# A nanobody against a zinc-ribbon domain-containing protein

The target, a zinc-ribbon domain-containing protein: MNEIKDKILKALYLLENEKEKFSDEKFLKYCETVKTNIIKAFKERNLTKDEAKPLLNRVNKLLDLSEKKTITYEEDTKICPNCSTKNRANANFCRKCGHSLK

The starting nanobody: QVQLQESGGGLVQAGGSLRLSCAASGSTSSIARMGWYRQAPGKEREFVAGINLFDDTKYADSVKGRFTISRDNDTVYLQMNSLKPEDTAVYYCAASRRYYGYGADYIDYWGQGTQVTVSS

Modelled complex:
């Protein structure tokens, strides 16, 4: 439905352009909420695949940037031997490819 | 909260087939990917196969051409053909709220595991 898509677009615009109005915790919570709403809308056929994929990519990009920021500030990280992605020192699986890091 | 229930494991002769099932229940509307991992004794847990809400699939090289992942709503299946003793492991269903990304940090829910044993 157009109304559901419009609400999602408005929320994404806010998160992408006015991030500084949110605490780090609130920002992540709203990103997760928007992600959940996109997935639900697709499963309920209120969004098509062609509509849902770009919206999911946008919110996942916001979540990935927050993840990269956390990793960048940590002193101990480890590199996935399969895809060279940086991971938390205590990660058991690569965040990108799922390769074991134990 | 999401609960994952695996079934279909067991003992099978080499060259045989098994079909694993994983039913997700609870707050499943947020699940964007489901898949299977396995862990053999003394080895690390490894990715086997995954499927997202758009039915895009991904397989580990070791199972390509023998295993097929499929989905029916919140239930995911793993058809395992041409089984080898090397496929013996505990198989875990996994679910993620992220559309992309395959790491333990991106898996939000794990099942309890089902044993698959392939005898010579």

The site spans a helical face of the target, roughly E32 to E67, and a cysteine-bearing loop region, roughly A91 to S100. Residues are numbered sequentially along each chain, without an antibody numbering scheme. Every structure and outcome here is a computed prediction, and none has been checked at the bench.

Each trial mutates the parent, the best design so far, and is judged against it. Mutations are always in the binder.

## The binding loops and the helical face

Problem 1. Binder S29, in CDR1, rests against target K40, and R97, in CDR3, grazes target K35 and I39. Is binding predicted to be tighter or looser after S29T and R97Y?

Solution. Neither, really, so the parent stays. T29 only brushes target I39 and K43, and Y97 brushes target K35. The swaps seem to exchange one marginal set of contacts for another.

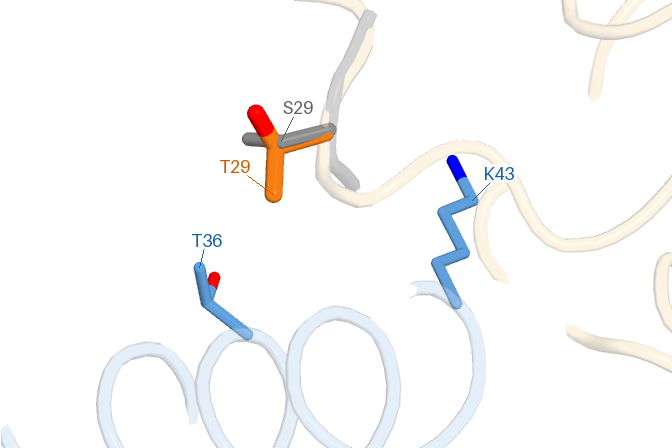
S29T near target T36 and K43, with the old binder laid onto the new pose; the old side chain is gray, the new one orange and the target's residues blue. Throughout, dashed lines are the polar contacts of just the one model drawn; the text goes by what most predictions agree on, which may be fewer bonds.

Problem 2. In CDR2, L53 leans on target F42, while F54 nestles among target F42, K49, A52, K53 and L56. If the binder carried L53I and F54Y, would its predicted binding get stronger?

Solution. No, it would weaken, and both mutations are dropped. The variant has no reliable placement on the target. Tyrosine's hydroxyl may sit poorly in a largely nonpolar pocket, but this trial cannot separate the two changes.

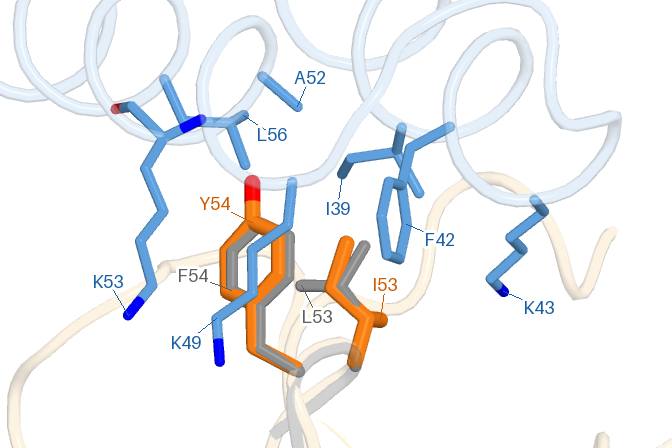
F54Y and L53I, laid onto the parent's pose, with target F42, K49, A52, K53 and L56.

Problem 3. F54 fills that same pocket. In CDR3, Y100 skims target N60, and D105 skims target R88, A91 and F93. How are F54L, Y100F and D105M expected to alter the interaction?

Solution. They are predicted to diminish it, so the parent stands. No dependable pose emerges. Losing the aromatic ring at 54 is a plausible cause, since the other two residues hardly engage the target.

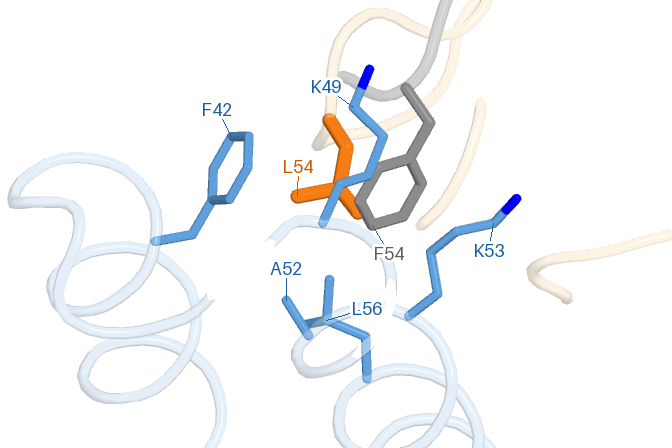
F54L amid target F42, K49, A52, K53 and L56.

Problem 4. A32, in CDR1, lies against target I39, and L53 against target F42. Y102, in CDR3, lightly meets the target's stretch from R95 to G98. Tighter or looser predicted binding after A32L, L53I and Y102N?

Solution. Tighter, and this variant becomes the parent. L32 reaches target K35, I39 and L56, I53 grazes target F42 and L56, and N102 has no lasting contact. The pose shifts: Y99 now meets target N57, while the backbone hydrogen bonds from T28 and I31 to target K43 are lost. Leucine may fill nonpolar space that alanine leaves empty, though the credit belongs to the set. Since L53I is tolerated here, suspicion in trial 2 falls more on F54Y.

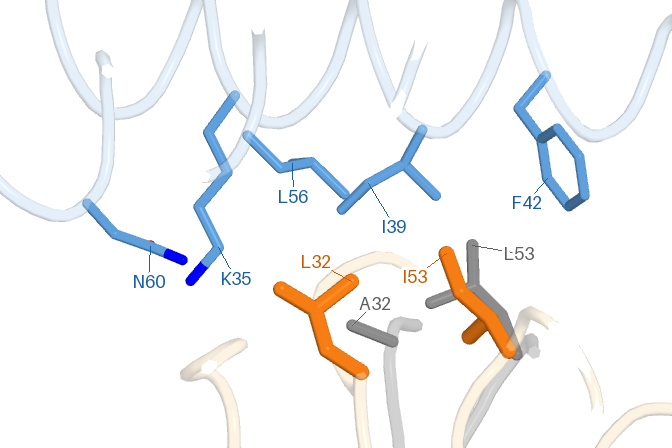
A32L and L53I with target K35, I39, F42, L56 and N60.

## Charged partners and nonpolar contacts

Problem 5. In the new parent, L32 sits against target K35, I39 and L56. D56, in CDR2, forms salt bridges with target K49 and K53, and R98, in CDR3, with target D64 and E67. Would L32Y, D56S and R98E strengthen modelled binding?

Solution. No, they would weaken it, and none is kept. Y32 retains target I39 and L56, but S56 has no stable partner. E98 pairs with target K35 while coming close to the like charge of target E32. The pose moves, restoring the T28 and I31 bonds to target K43 and setting S30 against target T36, but parting Y99 from target K53. Those gains probably cannot repay the lost salt bridges.

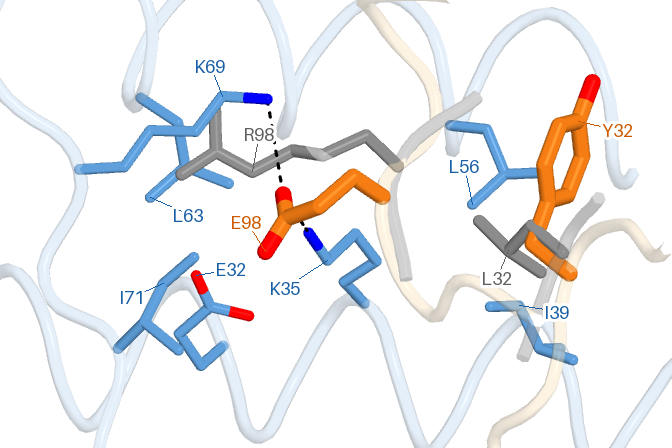
R98E and L32Y with target E32, K35, I39, L56 and L63.

Problem 6. R98 bridges to target D64 and E67, and Y106, also in CDR3, lies along target R95. What are R98N and Y106D predicted to do to the interaction?

Solution. They diminish it in the model, so the parent remains. N98 hydrogen-bonds to target K35 and Y99 gains a hydrogen bond to target N57, but D106 hardly reaches target R95. A short, neutral amide is probably a poor substitute for arginine at the acidic patch, though either mutation could contribute.

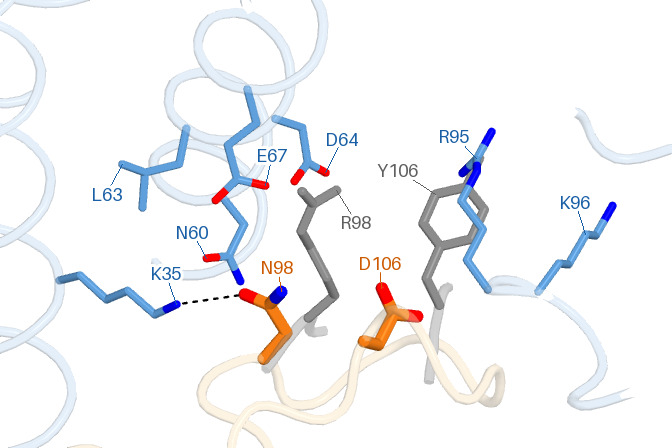
R98N and Y106D with target K35, N60, D64, E67 and R95.

Problem 7. L32 contacts target K35, I39 and L56, and R97 makes a backbone hydrogen bond to target K35. Should we expect tighter or looser binding after L32N and R97L?

Solution. Looser, by prediction, and the pair is discarded. L97 preserves the backbone bond, whereas N32 only skims leucine's former neighbours. That points toward position 32, where a polar amide would suit the greasy surface less well.

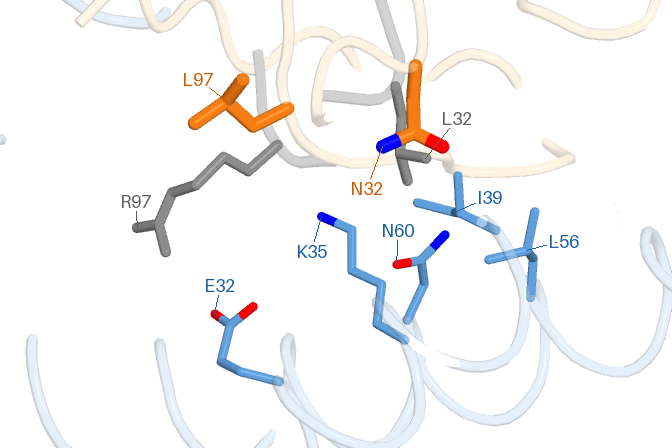
L32N and R97L with target E32, K35, I39 and L56.

Problem 8. Y106 rests on target R95. If the binder carried Y106D alone, would its computed binding get stronger?

Solution. No, it would weaken, and tyrosine stays. Although a negative charge beside an arginine looks attractive, D106 makes no persistent contact. Tyrosine's broad ring probably reaches a surface that the short aspartate cannot. This mutation could therefore explain some or all of the loss in trial 6.

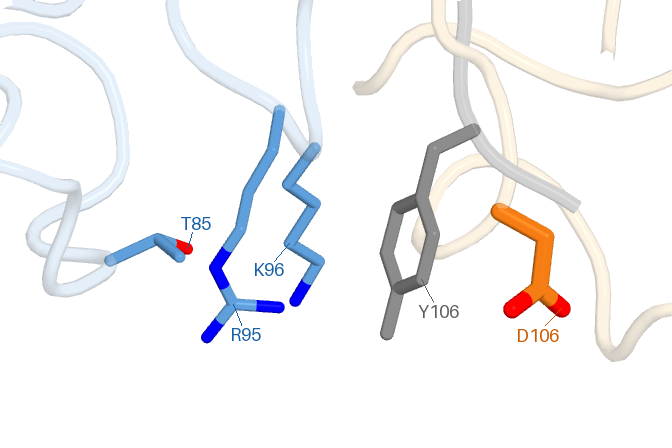
Y106D near target T85, R95 and K96.

## CDR2 together with the other loops

Problem 9. F54 occupies the pocket beside target F42, R98 pairs with target D64 and E67, and Y106 contacts target R95. How do F54I, R98K and Y106R alter the modelled interaction?

Solution. It is greatly diminished, and the parent is retained. The model cannot settle on a pose. Lysine keeps the charge at 98, but branched isoleucine may fit the pocket badly, and arginine at 106 might repel target R95. Their shares are unknown.

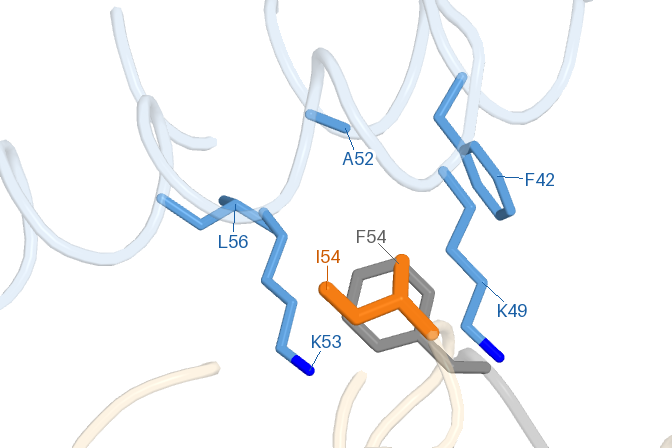
F54I amid target F42, K49, A52, K53 and L56.

Problem 10. F54 lies between target F42 and its helical neighbours, while D105 just brushes target K96. Tighter or looser in the prediction after F54S and D105A?

Solution. Much looser, with no trustworthy pose, so neither is carried forward. Small, polar serine would leave the pocket mostly vacant, which seems a likelier cause than trimming the peripheral D105.

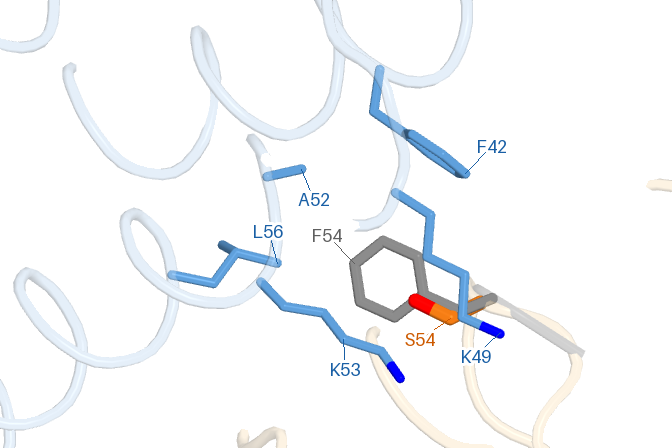
F54S, laid onto the parent's pose, with target F42, K49, A52, K53 and L56.

Problem 11. F54 is in its pocket and Y106 lies on target R95. Y99, in CDR3, rests against target K53 and N57 and makes a backbone hydrogen bond to target N60. Would F54Y, Y99L and Y106S give stronger predicted binding?

Solution. No, it would be far weaker, and the parent is unchanged. The binder's placement becomes uncertain. Removing the rings at 99 and 106 while adding a hydroxyl at 54 may disturb several parts of the interface at once.

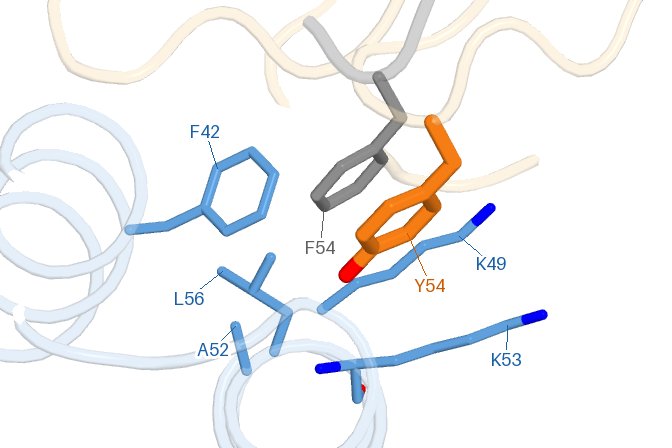
F54Y amid target F42, K49, A52, K53 and L56.

Problem 12. S29 grazes target I39 and K43, and D56 pairs with target K49 and K53. I107, in CDR3, shares a backbone-to-backbone hydrogen bond with target R95. How should S29R, D56T and I107L affect the computed interaction?

Solution. It is sharply diminished, with no credible pose, and all are dropped. Threonine cannot form aspartate's salt bridges, and arginine brings positive charge near target K43. Leucine could in principle keep the backbone bond, but its effect is not isolated.

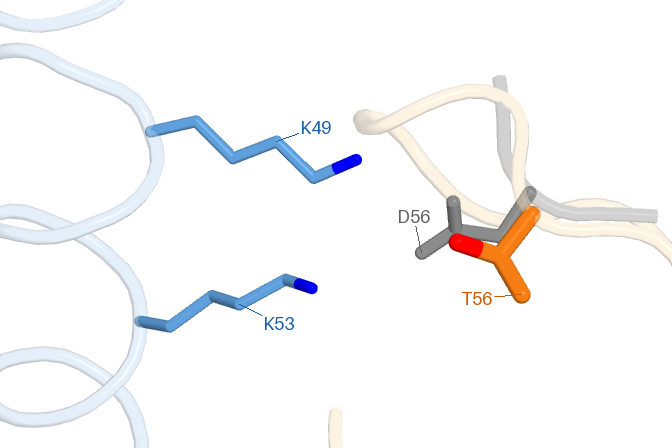
D56T beside target K49 and K53.

Problem 13. Again D56 engages target K49 and K53, and I107 bonds to the backbone of target R95. Is predicted binding tighter or looser after D56K and I107L?

Solution. Far looser, so the parent holds. No pose is well supported. Lysine facing target lysines would plausibly turn attraction into repulsion. However, I107L appears in both this trial and the previous one, so it cannot be cleared.

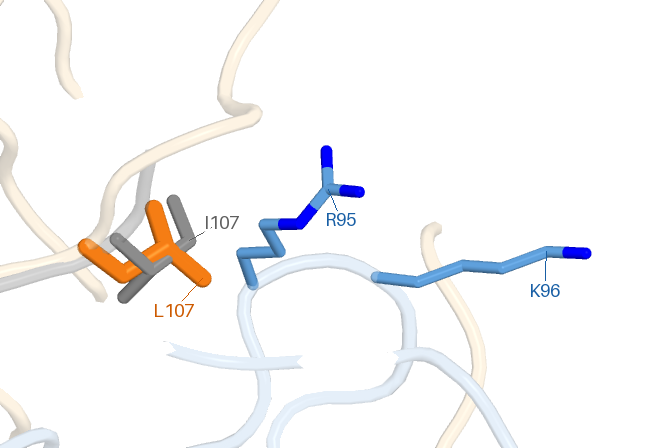
I107L near target R95 and K96.

Problem 14. F54 fills the pocket at target F42, R98 bridges to target D64 and E67, and G103, in CDR3, has no regular contact. With F54L, R98S and G103S, would modelled binding get stronger?

Solution. No, it would weaken, and these mutations are left behind. The pose is again unresolved. Giving up both the ring at 54 and the charge at 98 is a likely explanation, though replacing glycine might also constrain the loop.

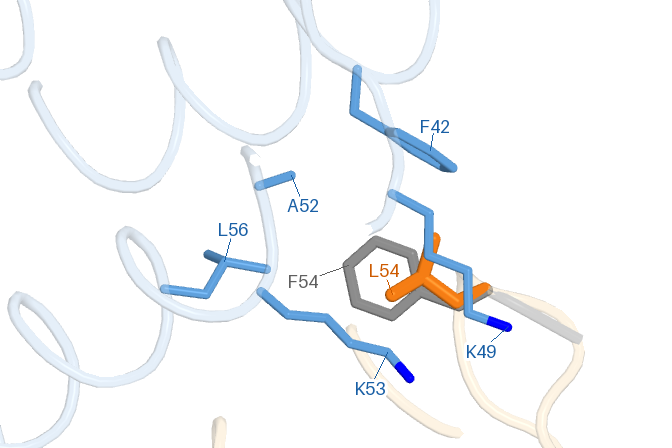
F54L, laid onto the parent's pose, with target F42, K49, A52, K53 and L56.

## The middle of CDR3

Problem 15. Y100 lies against target N60 and hydrogen-bonds to target D64, while D105 skims target K96. How are Y100N and D105N predicted to alter the interaction?

Solution. They enhance it in the model, giving a new parent. The new residues make only light contact, N100 with target N57 and N60, and N105 with target C94, R95 and K96. Elsewhere, R98 gains hydrogen bonds to the backbone and side chain of target N60, and Y106 meets target E67. D56 loses its bridge to target K49, and Y99 leaves target K53. Removing the bulky tyrosine may let R98 settle closer, but neither mutation is tried alone.

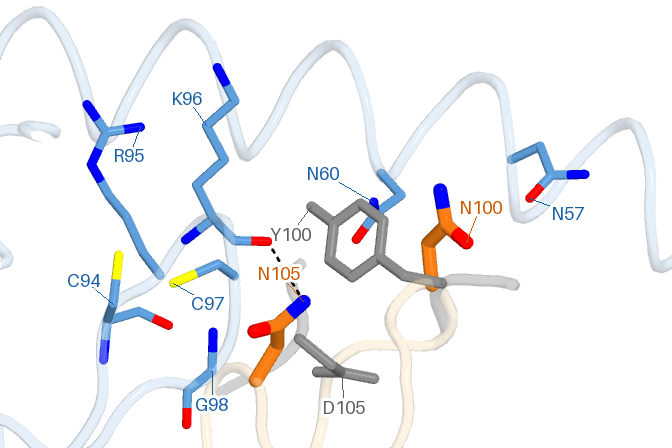
D105N and Y100N, with the old binder laid onto the new pose, near target N57, N60, C94, R95 and K96.

Problem 16. N100 makes glancing contact with target N57 and N60. Tighter or looser predicted binding after N100S?

Solution. Tighter, and S100 is carried forward. It makes both a backbone and a side-chain hydrogen bond with target N60, although Y106 loses touch with target E67. This gain belongs to a single mutation, probably because the short serine places its polar groups better than asparagine does.

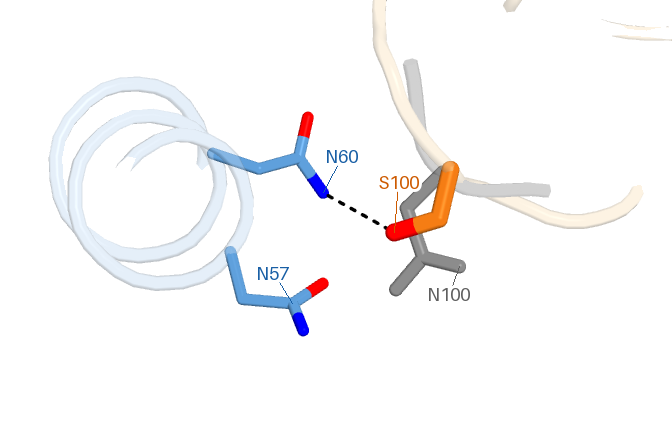
N100S beside target N57 and N60.

Problem 17. A104 sits against target F93. If the binder carried A104E, would its predicted binding get stronger?

Solution. No, it would stay about the same, so alanine remains. E104 lies against target K96 instead, without forming a salt bridge. One modest contact appears to replace another.

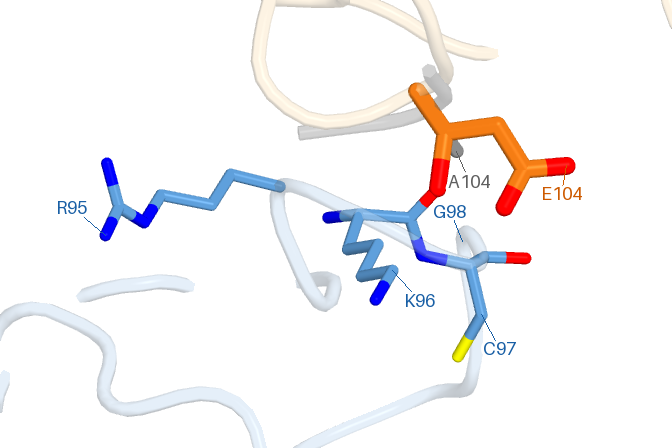
A104E, with the old binder laid onto the new pose, near target R95, K96, C97 and G98.

## The whole interface

The best design is the one from trial 16: QVQLQESGGGLVQAGGSLRLSCAASGSTSSILRMGWYRQAPGKEREFVAGINIFDDTKYADSVKGRFTISRDNDTVYLQMNSLKPEDTAVYYCAASRRYSGNGANYIDYWGQGTQVTVSS

It differs from the start by A32L, L53I, Y100S, Y102N and D105N. It is predicted to bind far better, and its interface is modelled with confidence.

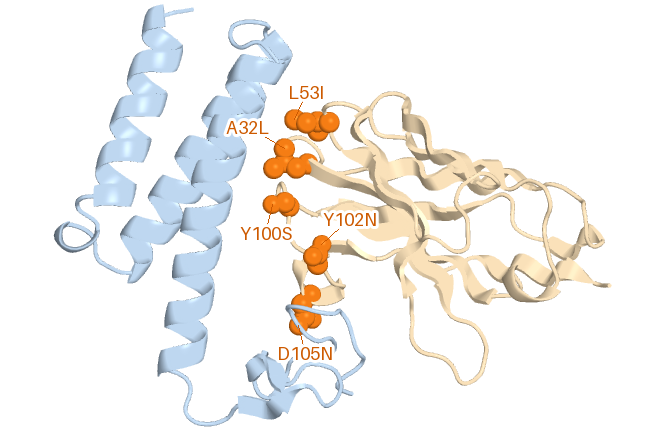
The final complex, with the target pale blue, the binder pale orange and the side chains that differ from the start as orange spheres.

On the target's helical face, the predictions favor nonpolar side chains of fitting size: leucine at binder 32 against target K35, I39 and L56, and phenylalanine at binder 54 in the pocket formed by target F42, K49, A52, K53 and L56. Every variant replacing F54 fares worse, though always alongside other mutations. Binder I53 adds contact with target F42, and binder Y99 covers target L56 and N57.

Around these contacts, the predictions favor complementary charges, with binder D56 facing target K53 and binder R98 facing target D64 and E67. At binder 100 they favor a small polar residue, serine, bonded to target N60. The loop region is held by binder A104 and N105 against target F93 and by framework E44 at target H99 and S100, and position 104 also tolerates glutamate.

The changes to avoid, on these predictions, are replacing F54, putting asparagine or tyrosine at binder 32, removing or reversing the charges at binder 56 and 98, and exchanging Y106 for aspartate. Of these warnings, only the last rests on an isolated mutation.